# A minibinder for a Listeria protein-tyrosine-phosphatase

The surface covered on this Listeria protein-tyrosine-phosphatase combined loops offering backbone hydrogen bonds, an acidic helix, and a hydrophobic patch built from a leucine, a tryptophan and two tyrosines.

Target sequence: MIHVLFVCLGNICRSPMAEGLFKKAVADSGLENKIQVDSAATGTWNLGNAPHEGTQRVLAKHGIDFSEMRARKITQADFTENDYVIGMDAENMADLESFDQGEATVKSLMSFVPDKQEASVPDPYYTGNFDETERLVSEGCHYLLETIKKDYQL

Starting binder sequence: MSVRELFYKFLKEGNPDYFFDARMALRHAVAMADREEKRKLLKEVKALAEEAAETAKEPGYSEEMRKHIERFHEFLLRVAKYIEEKLRQ

The two are predicted to dock like this:
């Protein structure tokens, strides 16, 4: 079983969107029995909260059930339990350096996209632009899945 | 807690959760601010950025703590630029 964790500061906008969209991409590829997906926050601001309404609308548009998604805090155990720990921007990546990363692959989502490796996924919490975030997350998730398939010969 | 309160709590206690939450508090404040509130927030962010820059020069902080103070200063500058761009639109 391959474990993928998406991380952002608040775990209500970007990382639950990535979790849902990536779960759908995994299922559409017939890999739901091989890849598990979760998300977590570096901060404590939103712990226990459901995804942001904008993220909920994106997930609902794709038929993705978010009813049990709740913001949770990343812990040191997440780096031993996950094969991939994926941040959304440079600040997330710097925050993740405070952990012992072990054998986990710790990279930003856009680093998997060949011509956008230095790009970040914008935080729609204060930009308001959930459509741009969805587009970038979907693209990043596509290439992340392709990388995982190569790494594990799926 | 406010951005300022969370940052100073981080300086006092060293718990990185306050550093993470200080940045979230600022993002929240920017998201909720109308145009007039953004102008006020920009002044406050610039003042806090200057304060963070001076704090980074103070003796007595560990290398790791100094790195976080410098990261917070850079974050404040980026947020200030973002607000300026929004005010020009």
């Amino acid at each position: 079983m391959i474990h993928v964790l998406f991380v952002c500061l608040g775990n209500i906008c970007r990382s639950p969107m990535a979790e849902g969209l990536f779960k759908k991409a995994v299922a559409d590829s017939g890999l739901e029995n091989k890849i598990q997906v979760d998300s977590a926050a570096t901060g404590t601001w939103n712990l226990g909260n459901a995804p942001h309404e904008g993220t909920q609308r994106v997930l609902a548009k794709h038929g993705i059930d978010f009813s049990e998604m709740r913001a949770r805090k990343i812990t040191q155990a997440d780096f031993t339990e996950n094969d991939y720990v994926i941040g959304m921007d440079a600040e997330n990546m710097a925050d993740l350096e405070s952990f012992d990363q072990g054998e986990a692959t710790v990279k930003s989502l856009m680093s998997f996209v060949p011509d956008k490796q230095e790009a970040s996924v914008p935080d729609p919490y204060y930009t308001g632009n959930f459509d741009e975030t969805e587009r970038l997350v979907s693209e990043g998730c596509h290439y992340l899945l392709e990388t995982i398939k190569k790494d594990y010969q799926l | 807690m406010s951005v300022r309160e969370l940052f100073y709590k981080f300086l006092k206690e060293g718990n990185p959760d306050y550093f993470f939450d200080a940045r979230m508090a600022l993002r929240h404040a920017v998201a909720m601010a109308d145009r007039e509130e953004k102008r006020k927030l920009l002044k406050e962010v610039k003042a806090l950025a200057e304060e963070a820059a001076e704090t980074a020069k103070e003796p007595g902080y560990s290398e790791e703590m100094r790195k976080h103070i410098e990261r917070f200063h850079e974050f404040l500058l980026r947020v200030a630029k973002y607000i300026e761009e929004k005010l020009r639109q």

The 89-residue binder laid its helix 2 across target L9, the T42–W45 loop, Y125 and Y126. Its helix 4 also reached Y126, and arginines from both helices paired with target E91 and D95. All structures and binding effects were predicted by computer, not measured. Each mutant was made from, and compared with, the best design so far, called the baseline.

## D21E/A31Q

Under D21E/A31Q, predicted affinity for the target fell sharply. Binder D21 had hydrogen-bonded to the backbone and side chain of target T44, while binder A31 had rested against target Y125 and Y126. Both replacements lengthened a side chain in what was probably a close fit, but the mutant could not be placed reliably, and neither could be blamed alone. The starting design remained the baseline.

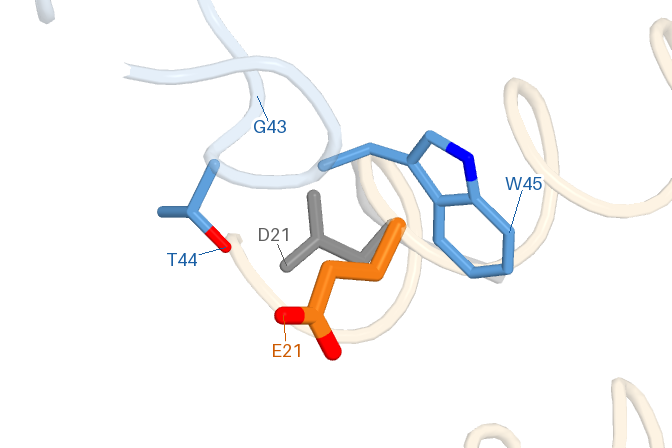
D21E is laid onto the baseline pose near target G43, T44 and W45, with the old side chain gray, the new one orange and target residues blue. Only one of the repeated predictions is pictured each time, with dashes for its possible hydrogen bonds; the text counts only contacts that most of the models share.

## R23Y/M24W

As a variant of the baseline, R23Y/M24W was predicted to be a far weaker binder, and it was dropped. Binder R23 had formed salt bridges with target E91 and D95, which a neutral tyrosine could not reproduce. Binder M24 had nestled among target L9, W45 and Y125, where a rigid tryptophan may have been too bulky. No dependable complex emerged to test either explanation.

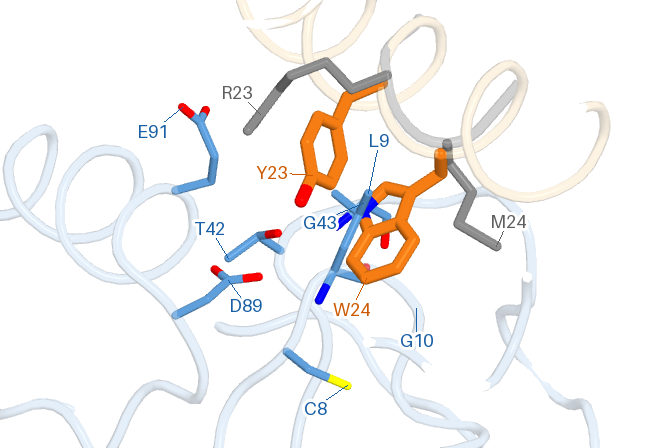
R23Y/M24W is superimposed on the baseline pose near target L9, G10, T42 and E91.

## F20W/R78N

F20W/R78N left the design a weaker binder in the prediction, so the baseline stood. Binder F20 had lain against target T42 and D95, and binder R78 had formed a salt bridge with target E91. The larger ring, the missing positive charge or both could have been responsible, although the mutant's position on the target was uncertain.

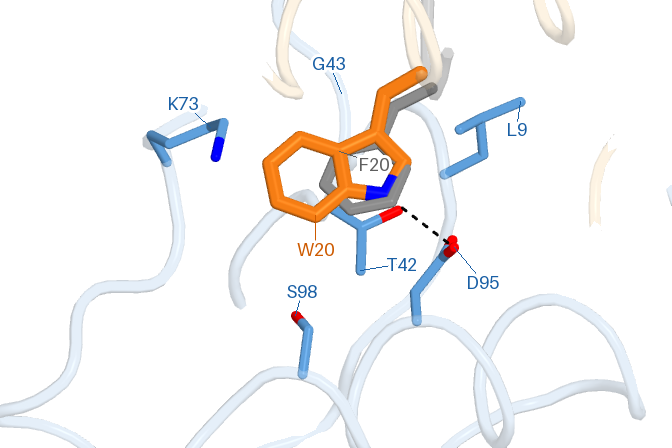
F20W is shown with target L9, T42, G43, K73, D95 and S98.

## D21N/R23N

The D21N/R23N mutant's affinity was estimated to be far below that of the baseline, and it was not kept. Its bound arrangement was unresolved. Asparagine may have accepted hydrogen bonds from target T44 less strongly than the charged binder D21 had. At binder position 23, it lacked both the reach and the charge with which arginine had engaged target E91 and D95.

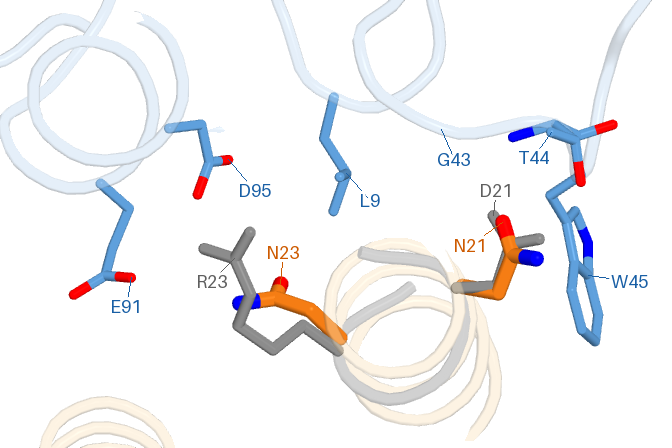
D21N/R23N is laid onto the baseline pose beside target T44, W45, E91 and D95.

## D17N/L41V

The predicted verdict on D17N/L41V was a loss, leaving the baseline unchanged. Binder D17 had touched target T44 and formed a salt bridge with target K73, whereas binder L41, in helix 3, had made no consistent contact. Losing the charge pair was a plausible cause, but the mutant gave no reliable complex, and an effect of valine on the binder's fold remained possible.

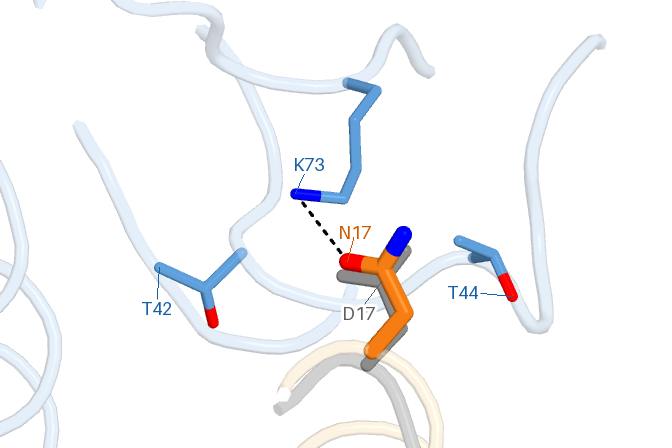
D17N is shown beside target T42, T44 and K73.

## R27F/Y82M

Under R27F/Y82M, predicted affinity held about steady. Binder R27 had paired with target D123 but also sat near the like charge of target R14. Phenylalanine shed both interactions and lay against target L9 and Y126. Binder M82 still touched Y126 but lacked the tyrosine's hydrogen bond to its backbone. Binder K86 now supplied such a bond, while binder A31 lost contact with Y126. Gains and losses apparently cancelled, and the baseline was retained.

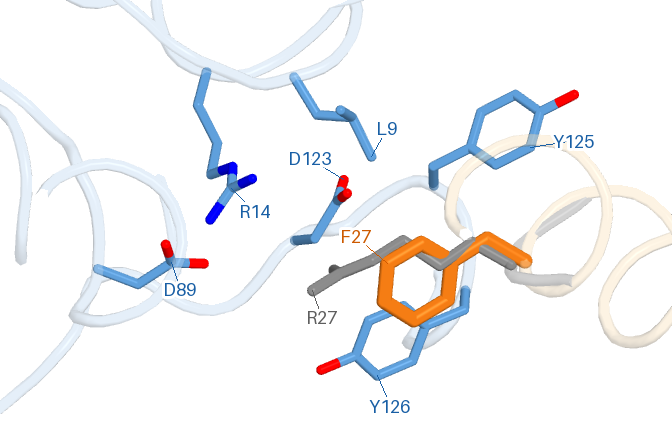
R27F is shown among target L9, R14, D123, Y125 and Y126.

## A31R/Y82R

Relative to the baseline, A31R/Y82R was modelled as a much weaker binder and was set aside. Binder A31 and Y82 had both contacted target Y126, with A31 also meeting target Y125. No trustworthy placement was found for the mutant. Two long, charged side chains probably suited this aromatic patch poorly, particularly where only a methyl group had been.

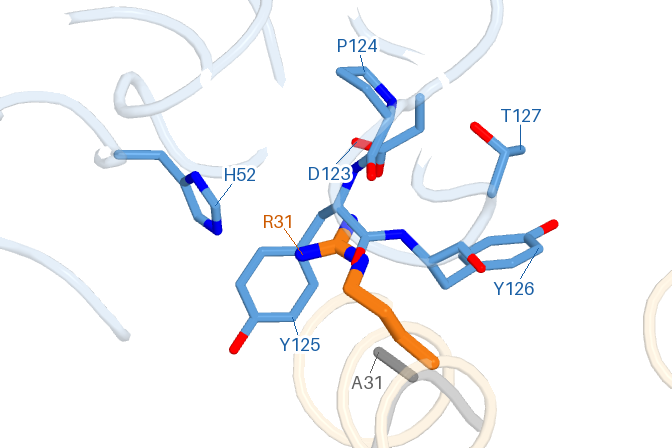
A31R is superimposed on the baseline pose near target H52, D123, Y125 and Y126.

## V79I

V79I made the design a far stronger predicted binder. Binder V79, in helix 4, had made no lasting contact with the target, whereas isoleucine, larger by one carbon, reached target Y126. Binder R78 also gained packing against target E91. The added carbon probably filled a gap beside the tyrosine ring and buried more nonpolar surface. This mutant became the baseline.

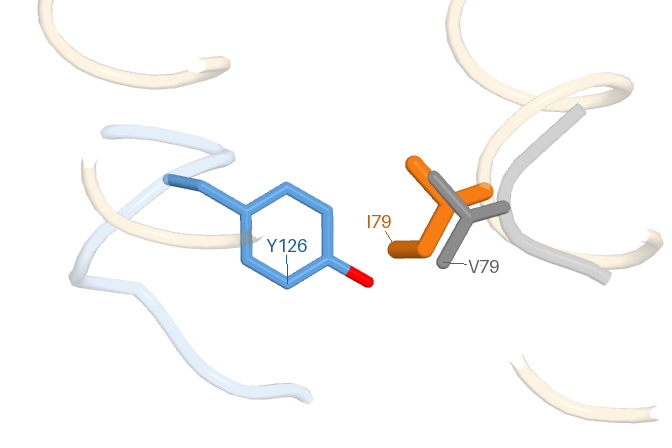
V79I is shown beside target Y126.

## R23H/I79L

The affinity of R23H/I79L was estimated to be far lower than that of the new baseline, which was kept. Histidine, short and mostly uncharged, was unlikely to preserve the salt bridges from binder R23 to target E91 and D95. Leucine matched binder I79 in size but branched differently, and may have fitted target Y126 less well. Both explanations were tentative, because the bound geometry was uncertain.

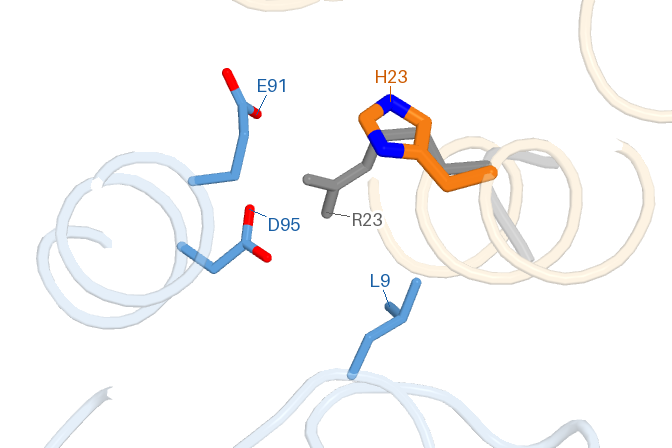
R23H is laid onto the baseline pose with target L9, E91 and D95.

## M1Q/V3F

For M1Q/V3F, the computed verdict was a gain. Binder residue 1 only grazed target W45, whether as methionine or glutamine, and binder residue 3, in helix 1, made no consistent target contact in either form. The contacts therefore did not explain the result. Both replacements joined V79I in the baseline.

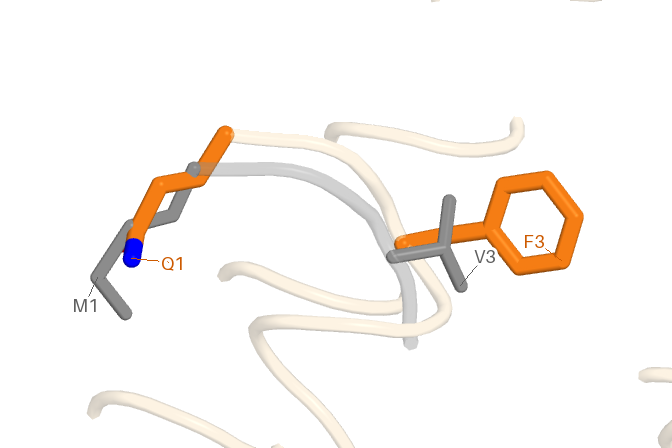
M1Q/V3F is shown with no target residue near enough to be drawn.

## F20E/R27G

With F20E/R27G, predicted affinity dropped steeply, and neither replacement was kept. Binder F20 had covered target T42, G43 and D95, so glutamate would have brought a negative charge close to an aspartate. Glycine removed the side chain with which binder R27 had touched target L9, D123 and Y126, and may also have loosened helix 2. The mutant could not be positioned with confidence.

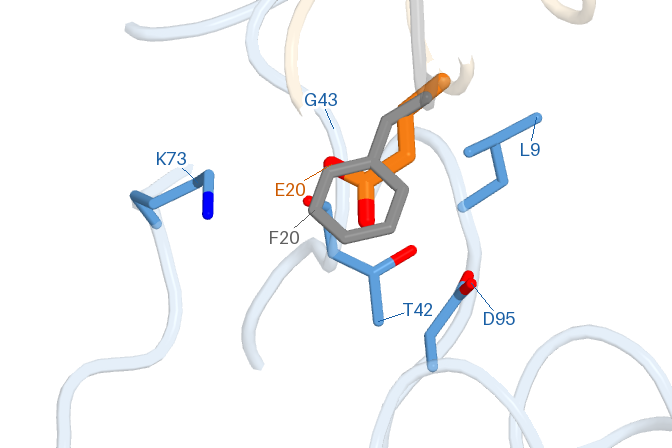
F20E is shown with target L9, T42, G43, K73 and D95.

## F20R/D21S

As a variant of the baseline, F20R/D21S was expected to bind far more weakly and was discarded. Arginine replaced the flat ring of binder F20 with a flexible, charged chain. Serine was probably too short to maintain the hydrogen bonds from binder D21 to target T44 and the backbone of target W45. Without a settled model of the complex, these remained inferences.

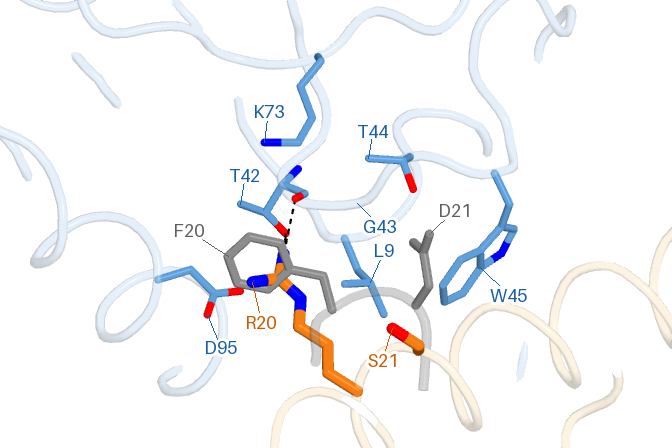
F20R/D21S is shown near target T42, T44, W45, K73 and D95.

## I79V/Y82H

I79V/Y82H left the design a much weaker binder by prediction, and the baseline stood. Valine at binder position 79 only brushed target Y126. Binder H82 still touched Y126 but lost the hydrogen bond to its backbone and the contact with target T127. Binder A31 also lost its packing against both target tyrosines, as did binder R27 against target D123. The whole patch seemed to loosen, consistent with the earlier benefit of isoleucine, though histidine may have contributed.

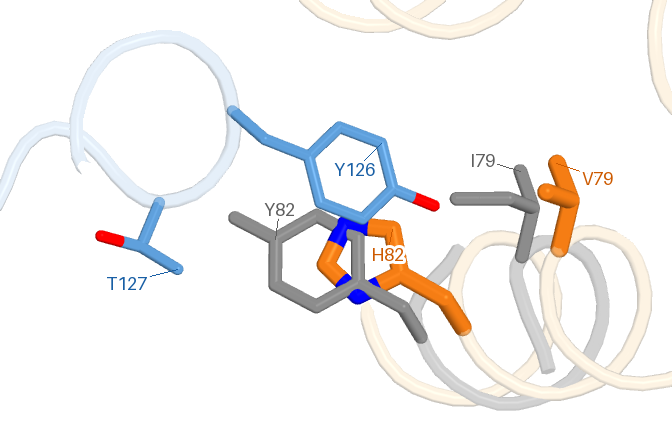
I79V/Y82H is shown beside target Y126 and T127.

## P16L/R27L

The P16L/R27L mutant's affinity was estimated to be higher than that of the baseline. Binder L27 kept contact with target Y126, gave up target L9 and the salt bridge with target D123, and no longer held a positive charge near target R14. Binder L16 just reached target S98, whereas proline had made no steady contact. Relief of repulsion may have helped, as may a change in helix 2 on removing proline, but the two were not separated. Both replacements were carried forward.

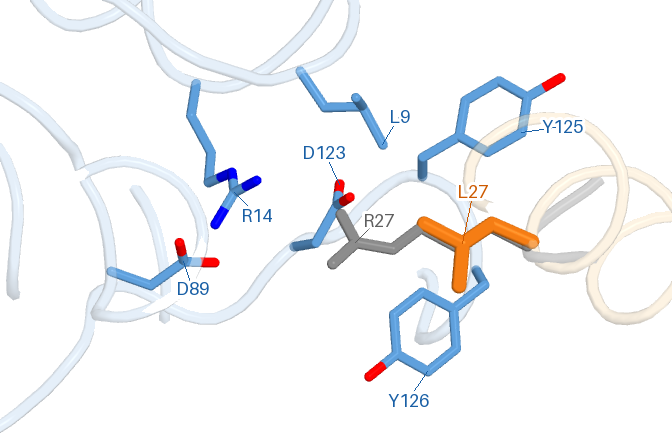
R27L is shown among target L9, R14, D123, Y125 and Y126.

## F20W

The predicted verdict on F20W alone was a loss. Binder W20 kept the contacts with target T42 and D95, lost target G43, and added packing against target K73 and F99 and a hydrogen bond to D95. These extra contacts did not account for the outcome; perhaps the larger ring sat less comfortably against the loop. Phenylalanine was retained.

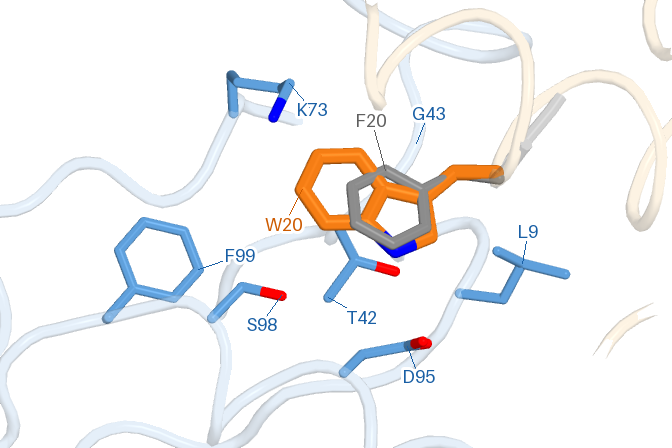
F20W is shown with target T42, G43, K73, D95 and F99.

## The final design and the target's preferences

The best design was the starting binder with M1Q/V3F/P16L/R27L/V79I. It was predicted to bind far better than the start, and its interface was modelled with confidence.

Final binder sequence: QSFRELFYKFLKEGNLDYFFDARMALLHAVAMADREEKRKLLKEVKALAEEAAETAKEPGYSEEMRKHIERFHEFLLRIAKYIEEKLRQ

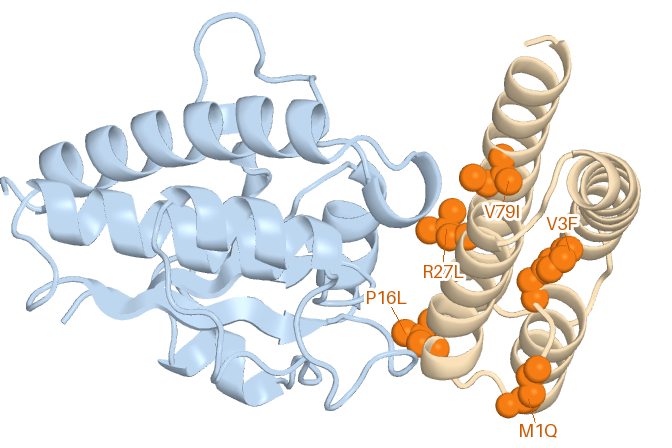
The whole final complex is shown with the target pale blue, the binder pale orange and the side chains that differ from the start as orange spheres.

The predictions favored close, largely nonpolar packing around target Y126, supplied by binder L27, V30, A31, I79 and Y82, the last also hydrogen-bonding to its backbone. Isoleucine at position 79 had the clearest support, having been tested alone. Next to this cluster, binder M24, A25 and H28 covered target W45, although A25 and H28, like V30, were never varied.

Along the target's T42–W45 loop, the favored binder residues were phenylalanine at 20, aspartate at 21 for hydrogen bonding, and aspartate at 17 opposite target K73. Target E91 and D95 were met by binder R23, R78 and the unvaried R71. Every mutant lacking R23 fared far worse, though each carried a second replacement.

The predictions disfavored tryptophan at binder position 20, despite its added contacts. With the lesser certainty of paired replacements, they also argued against a charge at 20, bulkier residues at 24 or 31, glycine at 27, arginine or histidine at 82, any change tried at 21, and removal of the charges facing target K73, E91 and D95.